Target, a bacterial TfoX C-terminal domain-containing protein: MNRIVADDNRKISEMRNLGPACEGDLNAVGIRTADQLKKLGAEDAFVQMLIGRKKQGRSGKCCNAAYLYALYGAIHDIDWRELPEGKKQHFKTLTAEMRASGQFV

Starting design, a 93-residue minibinder: NQVEEQLRKLREFRKILEQFKKYALEYIALRAGGATDEEAEPIYKEAKGYLAQLEDYVAIAWKHDYDEEIREAFIEEYDVADDLDSEMERLAQ

Predicted structure:
Amino acid sequence: MNRIVADDNRKISEMRNLGPACEGDLNAVGIRTADQLKKLGAEDAFVQMLIGRKKQGRSGKCCNAAYLYALYGAIHDIDWRELPEGKKQHFKTLTAEMRASGQFV
Amino acid sequence: NQVEEQLRKLREFRKILEQFKKYALEYIALRAGGATDEEAEPIYKEAKGYLAQLEDYVAIAWKHDYDEEIREAFIEEYDVADDLDSEMERLAQ
Repeated sequence: MNRIVADDNRKISEMRNLGPACEGDLNAVGIRTADQLKKLGAEDAFVQMLIGRKKQGRSGKCCNAAYLYALYGAIHDIDWRELPEGKKQHFKTLTAEMRASGQFV
Repeated sequence: NQVEEQLRKLREFRKILEQFKKYALEYIALRAGGATDEEAEPIYKEAKGYLAQLEDYVAIAWKHDYDEEIREAFIEEYDVADDLDSEMERLAQ
């Protein structure tokens, strides 16, 4: 008989890799808890956050791979500096394409 | 104050970034010129050492309530190091 793991109600700033600035970014788009971030996933959360920042007239400079490393690592409890190289390459490609599109600046 | 300390950390980060770039570019040049893994290993290790220091600065700026412009500078400038590291790792395979 398997127990259901309780929802992860930590604030975003309490997660590995993440702090108050990222919490503010994610809270602005309705992502307030670790469980919500985990259910959404790193890439979808990143996109929603960037769309939210653009709507607020804020900088698009956070459209970079290291932000995705931090989100992915937070979800999987991995230090952002220790992501597998293949995952880093994927995020670098993704963010370079997003920057080139101009959609989030 | 806190902003002044954050700016001091950014200046330290930038000095370390210059050292990282020096060794990373040297490694890339050695491997492009046909150096073996063994021949290039000392330079690789120097570059990775500086990268680890850069990563520590970014992790601190990430975790704390740094001024937004200062935090963005760390992240943006780290992208330069991250790109060079990816090229180094590609050549190290």

The binder meets the target through helices 2 and 3 and the loop between them. The target site has a nonpolar patch formed by Ala66, Tyr67, Ala70 and Trp80, a loop around Leu18, and the basic residues Arg53, Arg58, Lys61, Arg81 and Lys92. All structures and effects on binding are computed predictions, not measurements. Each mutant is made from, and compared with, the best design so far.

## Mutant 1

The substitution p.Asp82Ile removes a helix 3 carboxylate that hydrogen-bonds to target Tyr69 and forms a salt bridge with Lys92. Predicted affinity decreases. Isoleucine only rests against target Lys92, and this contact probably cannot replace the lost polar bonds.

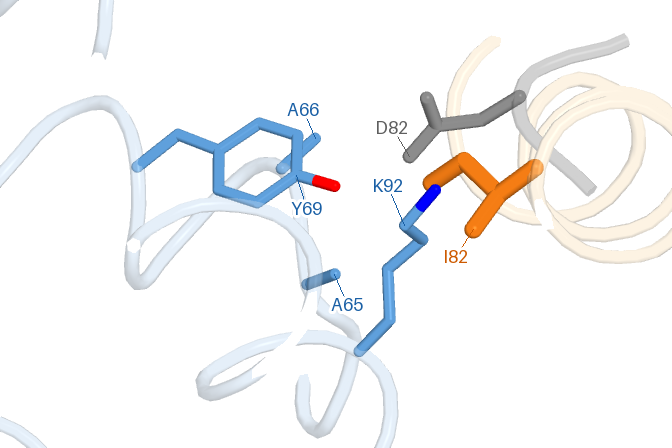
Binder p.Asp82Ile, with the old side chain in gray, the new one in orange and target residues, including Tyr69 and Lys92, in blue. The close-ups each come from a single predicted structure, whose polar contacts are dashed; the discussion ignores those that don't recur across predictions.

## Mutant 2

In helix 2, p.Lys63Asp replaces a lysine that hydrogen-bonds to the backbone of target Met15 and Leu18 and lies against Asn17 and Leu18. The mutant is predicted to bind more weakly. Aspartate only grazes target Asn17, Gly19 and Pro20, probably because it is short and cannot donate hydrogen bonds to the loop's carbonyls.

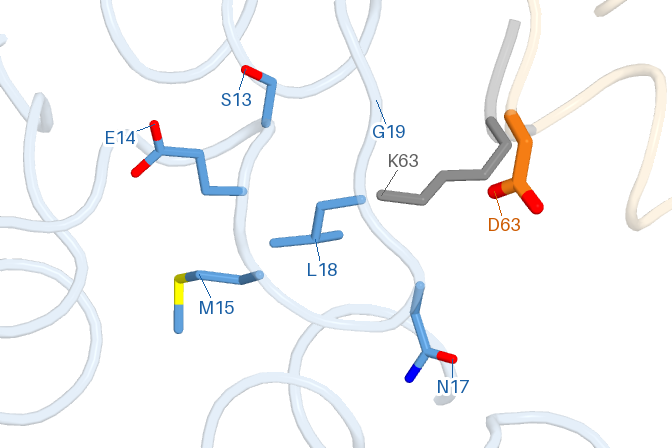
Binder p.Lys63Asp beside target Met15, Asn17 and Leu18.

## Mutant 3

With p.Ala59Ser, a helix 2 residue touching target Trp80 acquires a hydroxyl. Predicted affinity is about the same, and alanine stays. Serine hydrogen-bonds to Trp80, a gain perhaps offset by lost packing of binder Lys63 against target Leu18 and of binder Glu72 against target Lys61.

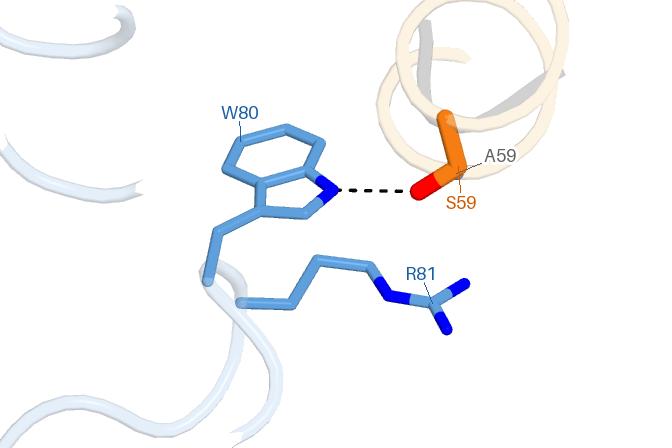
Binder p.Ala59Ser with target Trp80 and Arg81.

## Mutant 4

The substitution p.Val58Trp enlarges another helix 2 residue that contacts target Trp80. This design is predicted to bind worse. Tryptophan reaches target Ala66 as well as Trp80, but binder Lys63 loses its hydrogen bonds to the target backbone. The extra bulk may ease the helix away from that loop.

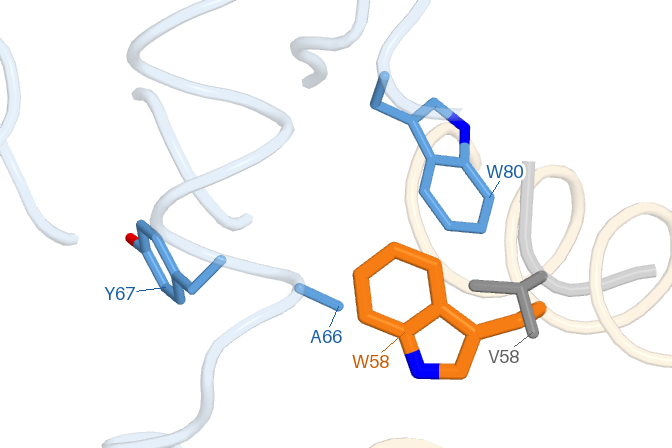
Binder p.Val58Trp among target Ala66, Tyr67 and Trp80.

## Mutant 5

In p.Asp56Pro, proline replaces the helix 2 aspartate that pairs with target Arg81. Predicted affinity decreases sharply. The complex cannot be modelled reliably, so its contacts are unknown. Proline cannot form the salt bridge and, lacking a backbone amide hydrogen, may also distort this interface helix.

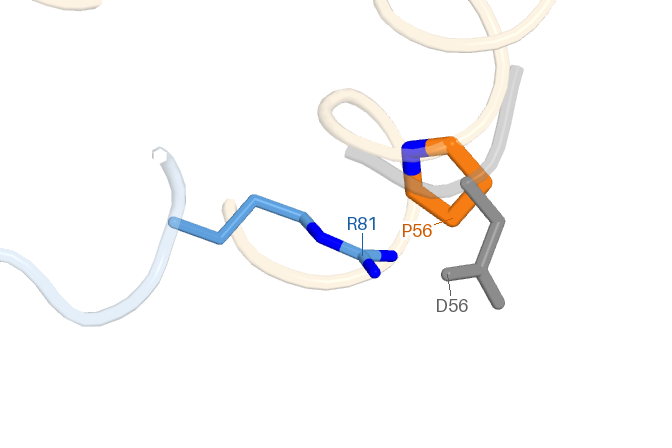
Binder p.Asp56Pro with target Arg81.

## Mutant 6

This mutant combines p.Lys63Trp in helix 2 with p.Glu68Gln and p.Tyr78Met in helix 3. On the target, the lysine bonds to the Met15 and Leu18 backbone, the glutamate pairs with Arg53 and Arg58, and the tyrosine touches Trp80. The combination is predicted to bind more weakly.

The binder shifts, placing its Trp63 against target Leu18 and Gly19 and its Met78 against target Asn64, while its Gln68 only hydrogen-bonds to target Arg58. Lost polar bonds and reduced packing around Trp80 are plausible causes, though the substitutions' effects cannot be separated.

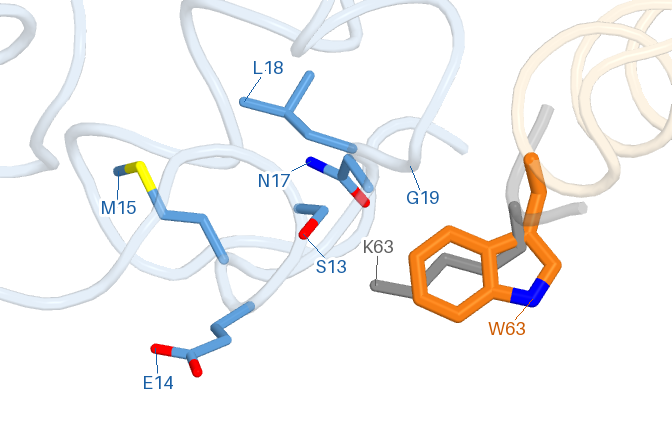
Binder p.Lys63Trp beside target Met15, Leu18 and Gly19.

## Mutant 7

Here p.Glu55Met and p.Asp56Trp in helix 2 accompany p.Tyr78Phe in helix 3. The glutamate lies against target Trp80 and Arg81, the aspartate pairs with Arg81, and the tyrosine contacts Trp80. A large decrease in predicted affinity follows.

Methionine keeps the glutamate's partners, tryptophan touches target Arg81 without a salt bridge, and phenylalanine moves to target Ala66. Binder Lys63 also loses its bond to target Met15. As in mutant 5, the missing charge pair may matter, although it is not isolated.

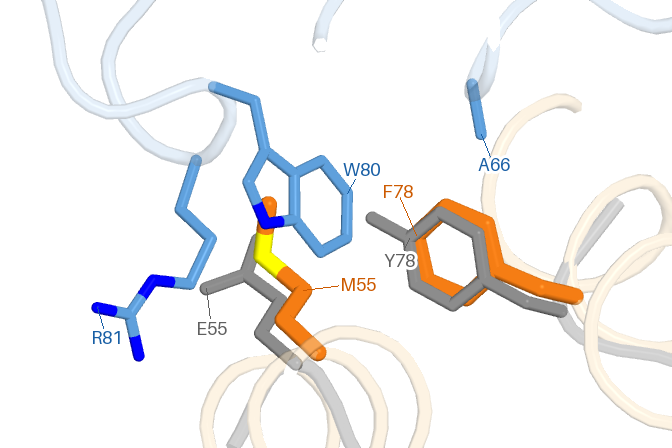
Binder p.Glu55Met and p.Tyr78Phe with target Ala66, Trp80 and Arg81.

## Mutant 8

The helix 3 serine replaced in p.Ser86Asn hydrogen-bonds to target Gln89 and Lys92. Predicted binding is essentially unchanged, and serine is retained. Asparagine makes only glancing contact with those residues, suggesting that the serine's hydrogen bonds contribute little.

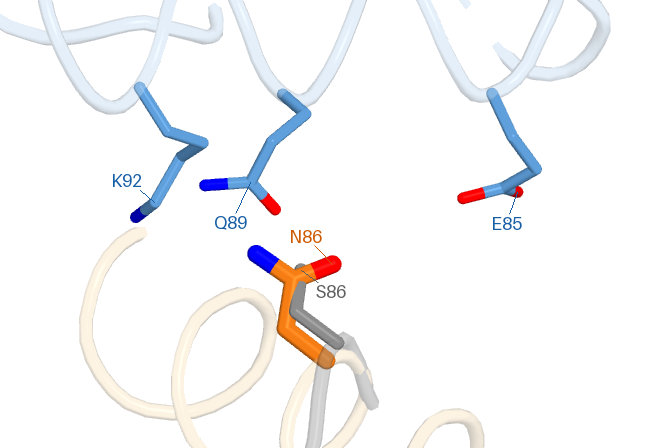
Binder p.Ser86Asn near target Glu85, Gln89 and Lys92.

## Mutant 9

The substitution p.Asp79Ser alters a helix 3 residue that just brushes target Asn64 and Ala65. Predicted affinity increases, making this the best design so far. Serine has no persistent target contact, and binder Ile75 no longer touches target Asn64, so the contacts do not explain the gain. Removing an unpaired charge may lower the cost of shedding water at the interface.

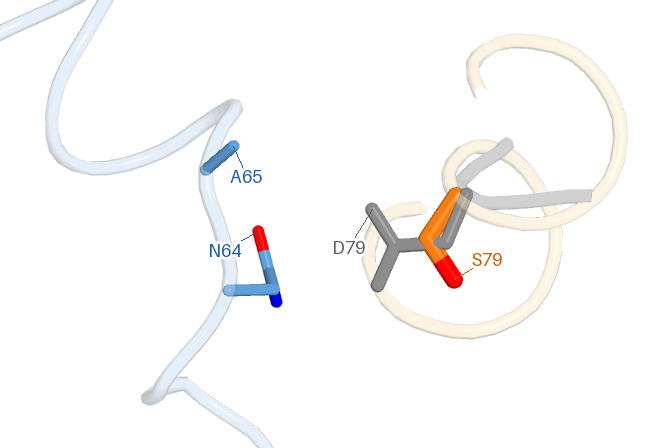
Binder p.Asp79Ser near target Asn64 and Ala65.

## Mutant 10

The loop substitution p.Asp65Glu joins p.Glu76Asp and p.Asp83Gln in helix 3. In the best design so far, binder Asp65 rests on target Pro20, Glu76 forms a salt bridge with target Lys61, and Asp83 grazes target Lys92. The mutant is predicted to bind worse.

Binder Glu65 stays on target Pro20, but Asp76 scarcely reaches target Lys61 and Gln83 only brushes target Arg99. The lost salt bridge could contribute, though any of the substitutions may be responsible.

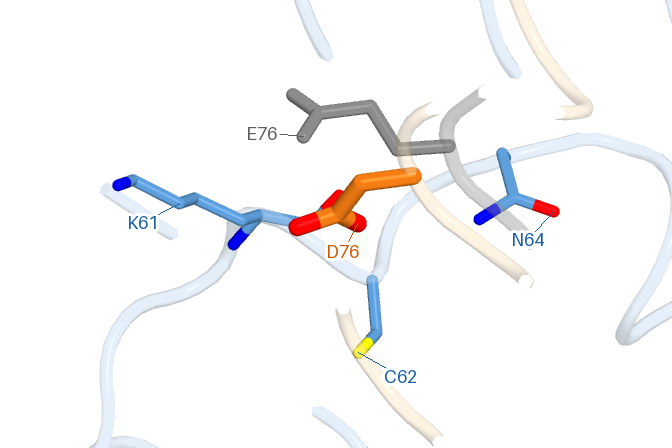
Binder p.Glu76Asp with target Lys61, Cys62 and Asn64.

## Mutant 11

In helix 2, p.Trp62Phe changes the ring lying against target Ala66, Tyr67, Ala70 and Trp80, at a residue whose backbone hydrogen-bonds to that of Gly19. The mutant is predicted to bind more tightly and is carried forward.

Phenylalanine preserves all these contacts. Binder Arg71 gains a salt bridge with target Asp25, Ile75 meets target Cys62, and Asp85 moves clear of target Glu85, although binder Glu76 loses its salt bridge with target Lys61. The smaller ring may let the surrounding interface settle more favorably.

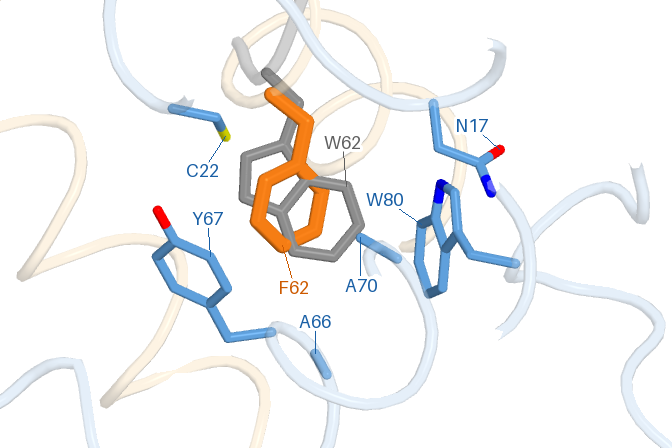
Binder p.Trp62Phe among target Ala66, Tyr67, Ala70 and Trp80.

## Mutant 12

With p.Asp37Asn, a helix 2 residue that has no lasting target contact loses its charge. Predicted affinity holds steady, and the substitution is not kept. Asparagine also stays clear of the target, which probably explains the neutral result.

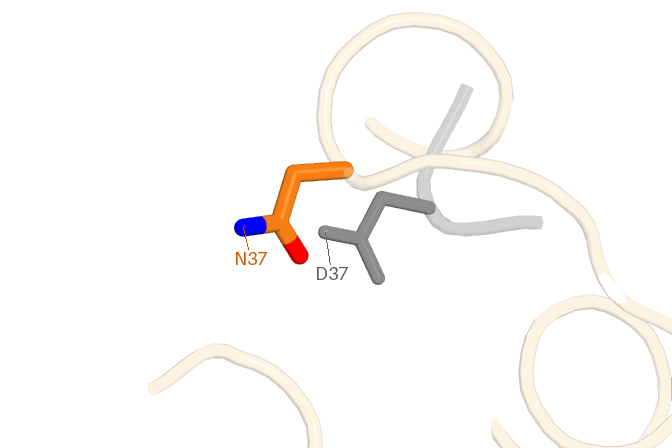
Binder p.Asp37Asn, with no target residue close enough to draw.

## Mutant 13

This mutant carries p.Glu18Pro in helix 1 with p.Glu55Gln and p.Ile60Ala in helix 2. Of the old residues, only Glu55 consistently touches the target, at Trp80 and Arg81. The design is predicted to bind better, and all three substitutions are carried forward.

Glutamine keeps the same packing, while proline and alanine make no regular target contact. Elsewhere, binder Asp85 gains a salt bridge with target Lys88. That bridge may help, but the local contacts do not explain the gain, and no single substitution can be credited.

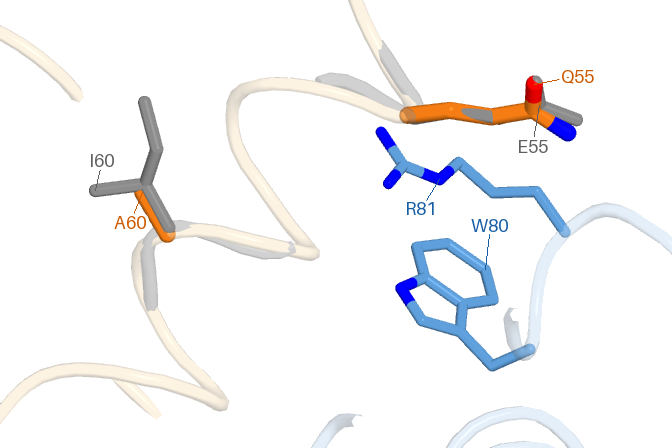
Binder p.Glu55Gln and p.Ile60Ala with target Trp80 and Arg81.

## Mutant 14

The substitution p.Glu72Asp shortens a helix 3 acid that pairs with target Arg53, hydrogen-bonds to Ser59 and lies against Lys61. There is little change in predicted affinity, so glutamate stays. Aspartate keeps the salt bridge and trades the other contacts for target Cys62, suggesting that length is flexible while the charge is preserved.

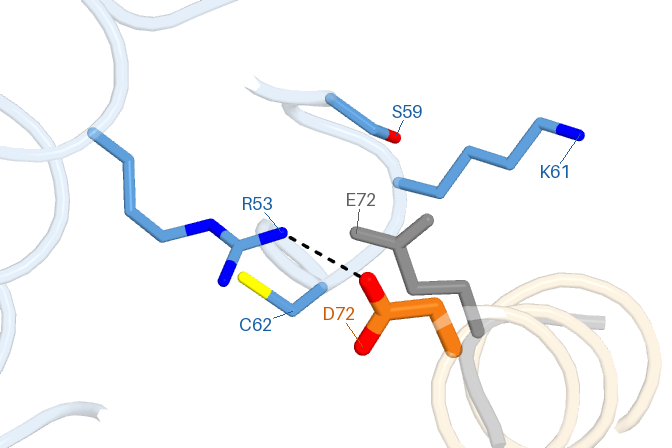
Binder p.Glu72Asp with target Arg53, Ser59, Lys61 and Cys62.

## Mutant 15

Here p.Asp65Lys in the loop accompanies p.Glu68Asp and p.Arg71Leu in helix 3. On the target, the aspartate touches Pro20, the glutamate pairs with Arg53 and Arg58, and the arginine contacts Ala21 and pairs with Asp25 while lying near Arg53. The mutant is predicted to bind about equally well and is not kept.

Binder Lys65 still touches target Pro20, and Asp68 retains the salt bridges, though close to target Asp25. Binder Leu71 only skims target Ala21. Losing both an attraction and a repulsion with the arginine may roughly balance out.

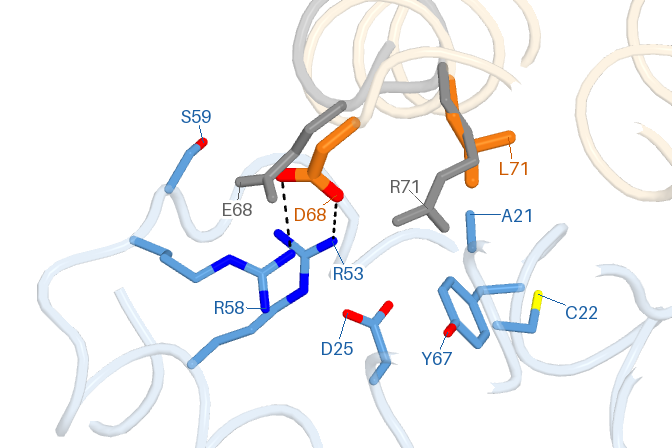
Binder p.Glu68Asp and p.Arg71Leu with target Ala21, Asp25, Arg53 and Arg58.

## Mutant 16

The substitutions p.Phe62Met, p.Asp65Phe and p.Tyr78Met span helix 2, the loop and helix 3. The old residues contact the target's nonpolar patch, Pro20 and Trp80, respectively. Predicted affinity decreases greatly.

Binder Met62 keeps the backbone bond and touches target Cys22 and Tyr67, but leaves Ala66, Ala70 and Trp80. Binder Phe65 stays on target Pro20, while Met78 has no stable partner. Flexible methionines probably cover the patch less well than rings, although no substitution is tested alone.

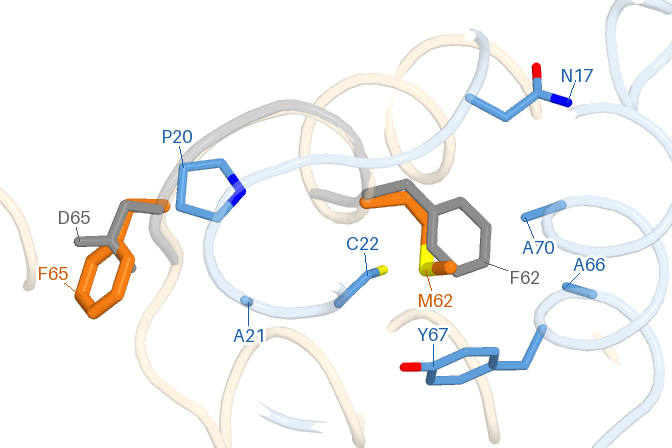
Binder p.Phe62Met and p.Asp65Phe with target Pro20, Cys22, Ala66, Tyr67 and Ala70.

## Mutant 17

In p.Asp82Leu, leucine replaces the helix 3 aspartate bonded to target Tyr69 and Lys92. The result is predicted to bind more weakly. Leucine nestles against target Ala65, Ala66 and Tyr69 without the aspartate's polar bonds, and binder Asp85 loses its bridge to target Lys88. Together with mutant 1, this suggests that the position needs polar bonding more than nonpolar bulk.

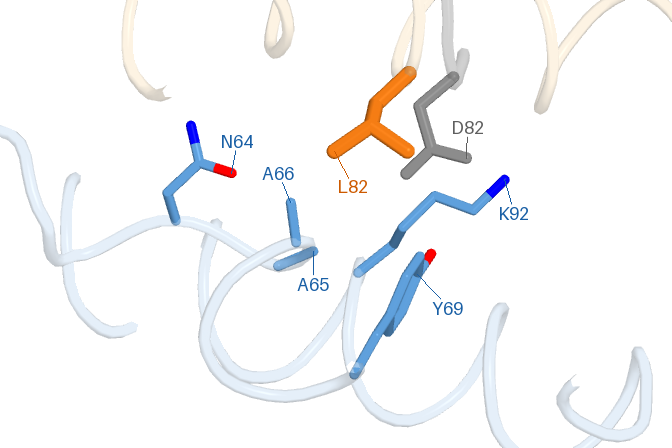
Binder p.Asp82Leu with target Ala65, Ala66, Tyr69 and Lys92.

## Mutant 18

Near the end of helix 3, p.Glu89Ile replaces an acid in marginal contact with target Glu85. Predicted affinity stays level, and the substitution is not kept. Isoleucine leans on Glu85, but packing against a charged residue at the rim probably adds little.

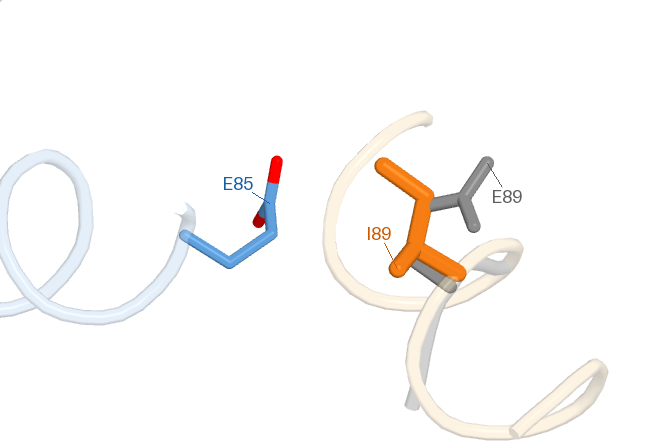
Binder p.Glu89Ile beside target Glu85.

## Overall best design

Mutant 13 is the best design overall: NQVEEQLRKLREFRKILPQFKKYALEYIALRAGGATDEEAEPIYKEAKGYLAQLQDYVAAAFKHDYDEEIREAFIEEYSVADDLDSEMERLAQ

It carries p.Glu18Pro, p.Glu55Gln, p.Ile60Ala, p.Trp62Phe and p.Asp79Ser. It is predicted to bind far better than the starting design, and its interface is modelled with confidence.

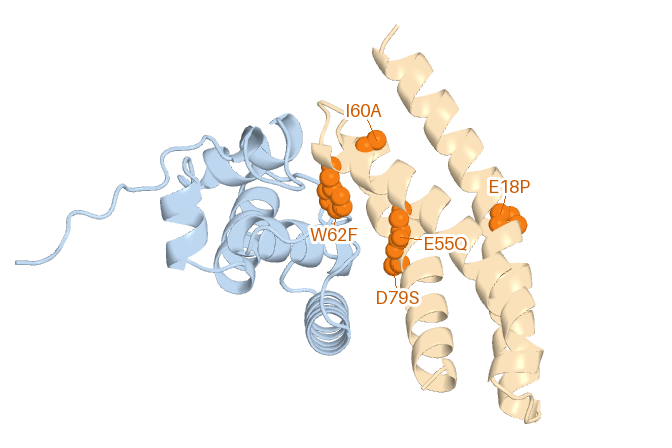
The final complex, with the target in pale blue, the binder in pale orange and side chains that differ from the start as orange spheres.

## What the target wants from a binder

The predictions favor a close-fitting nonpolar center surrounded by polar anchors. At binder position 62, phenylalanine suits the target's Ala66, Tyr67, Ala70 and Trp80 patch better than tryptophan. Target Trp80 is further covered by binder Val58, a small residue at 59 (alanine or serine) and Tyr78. Every mutant lacking that tyrosine is predicted to bind worse, though each has other substitutions too.

The best-supported anchors are binder Asp82, facing target Tyr69 and Lys92, and binder Lys63, donating hydrogen bonds to the target's loop backbone. With less direct evidence, the predictions also favor binder Asp56 opposite target Arg81, and acids at 68 and 72 toward the target's Arg53 and Arg58 region, where either length appears acceptable. Serine is preferred to aspartate at binder position 79, while positions 37, 86 and 89 tolerate the substitutions tried.

The predictions argue against tryptophan at binder position 58, proline at 56, aspartate at 63 and aliphatic residues at 82. They also disfavor combinations that strip the central aromatic rings or break the surrounding salt bridges.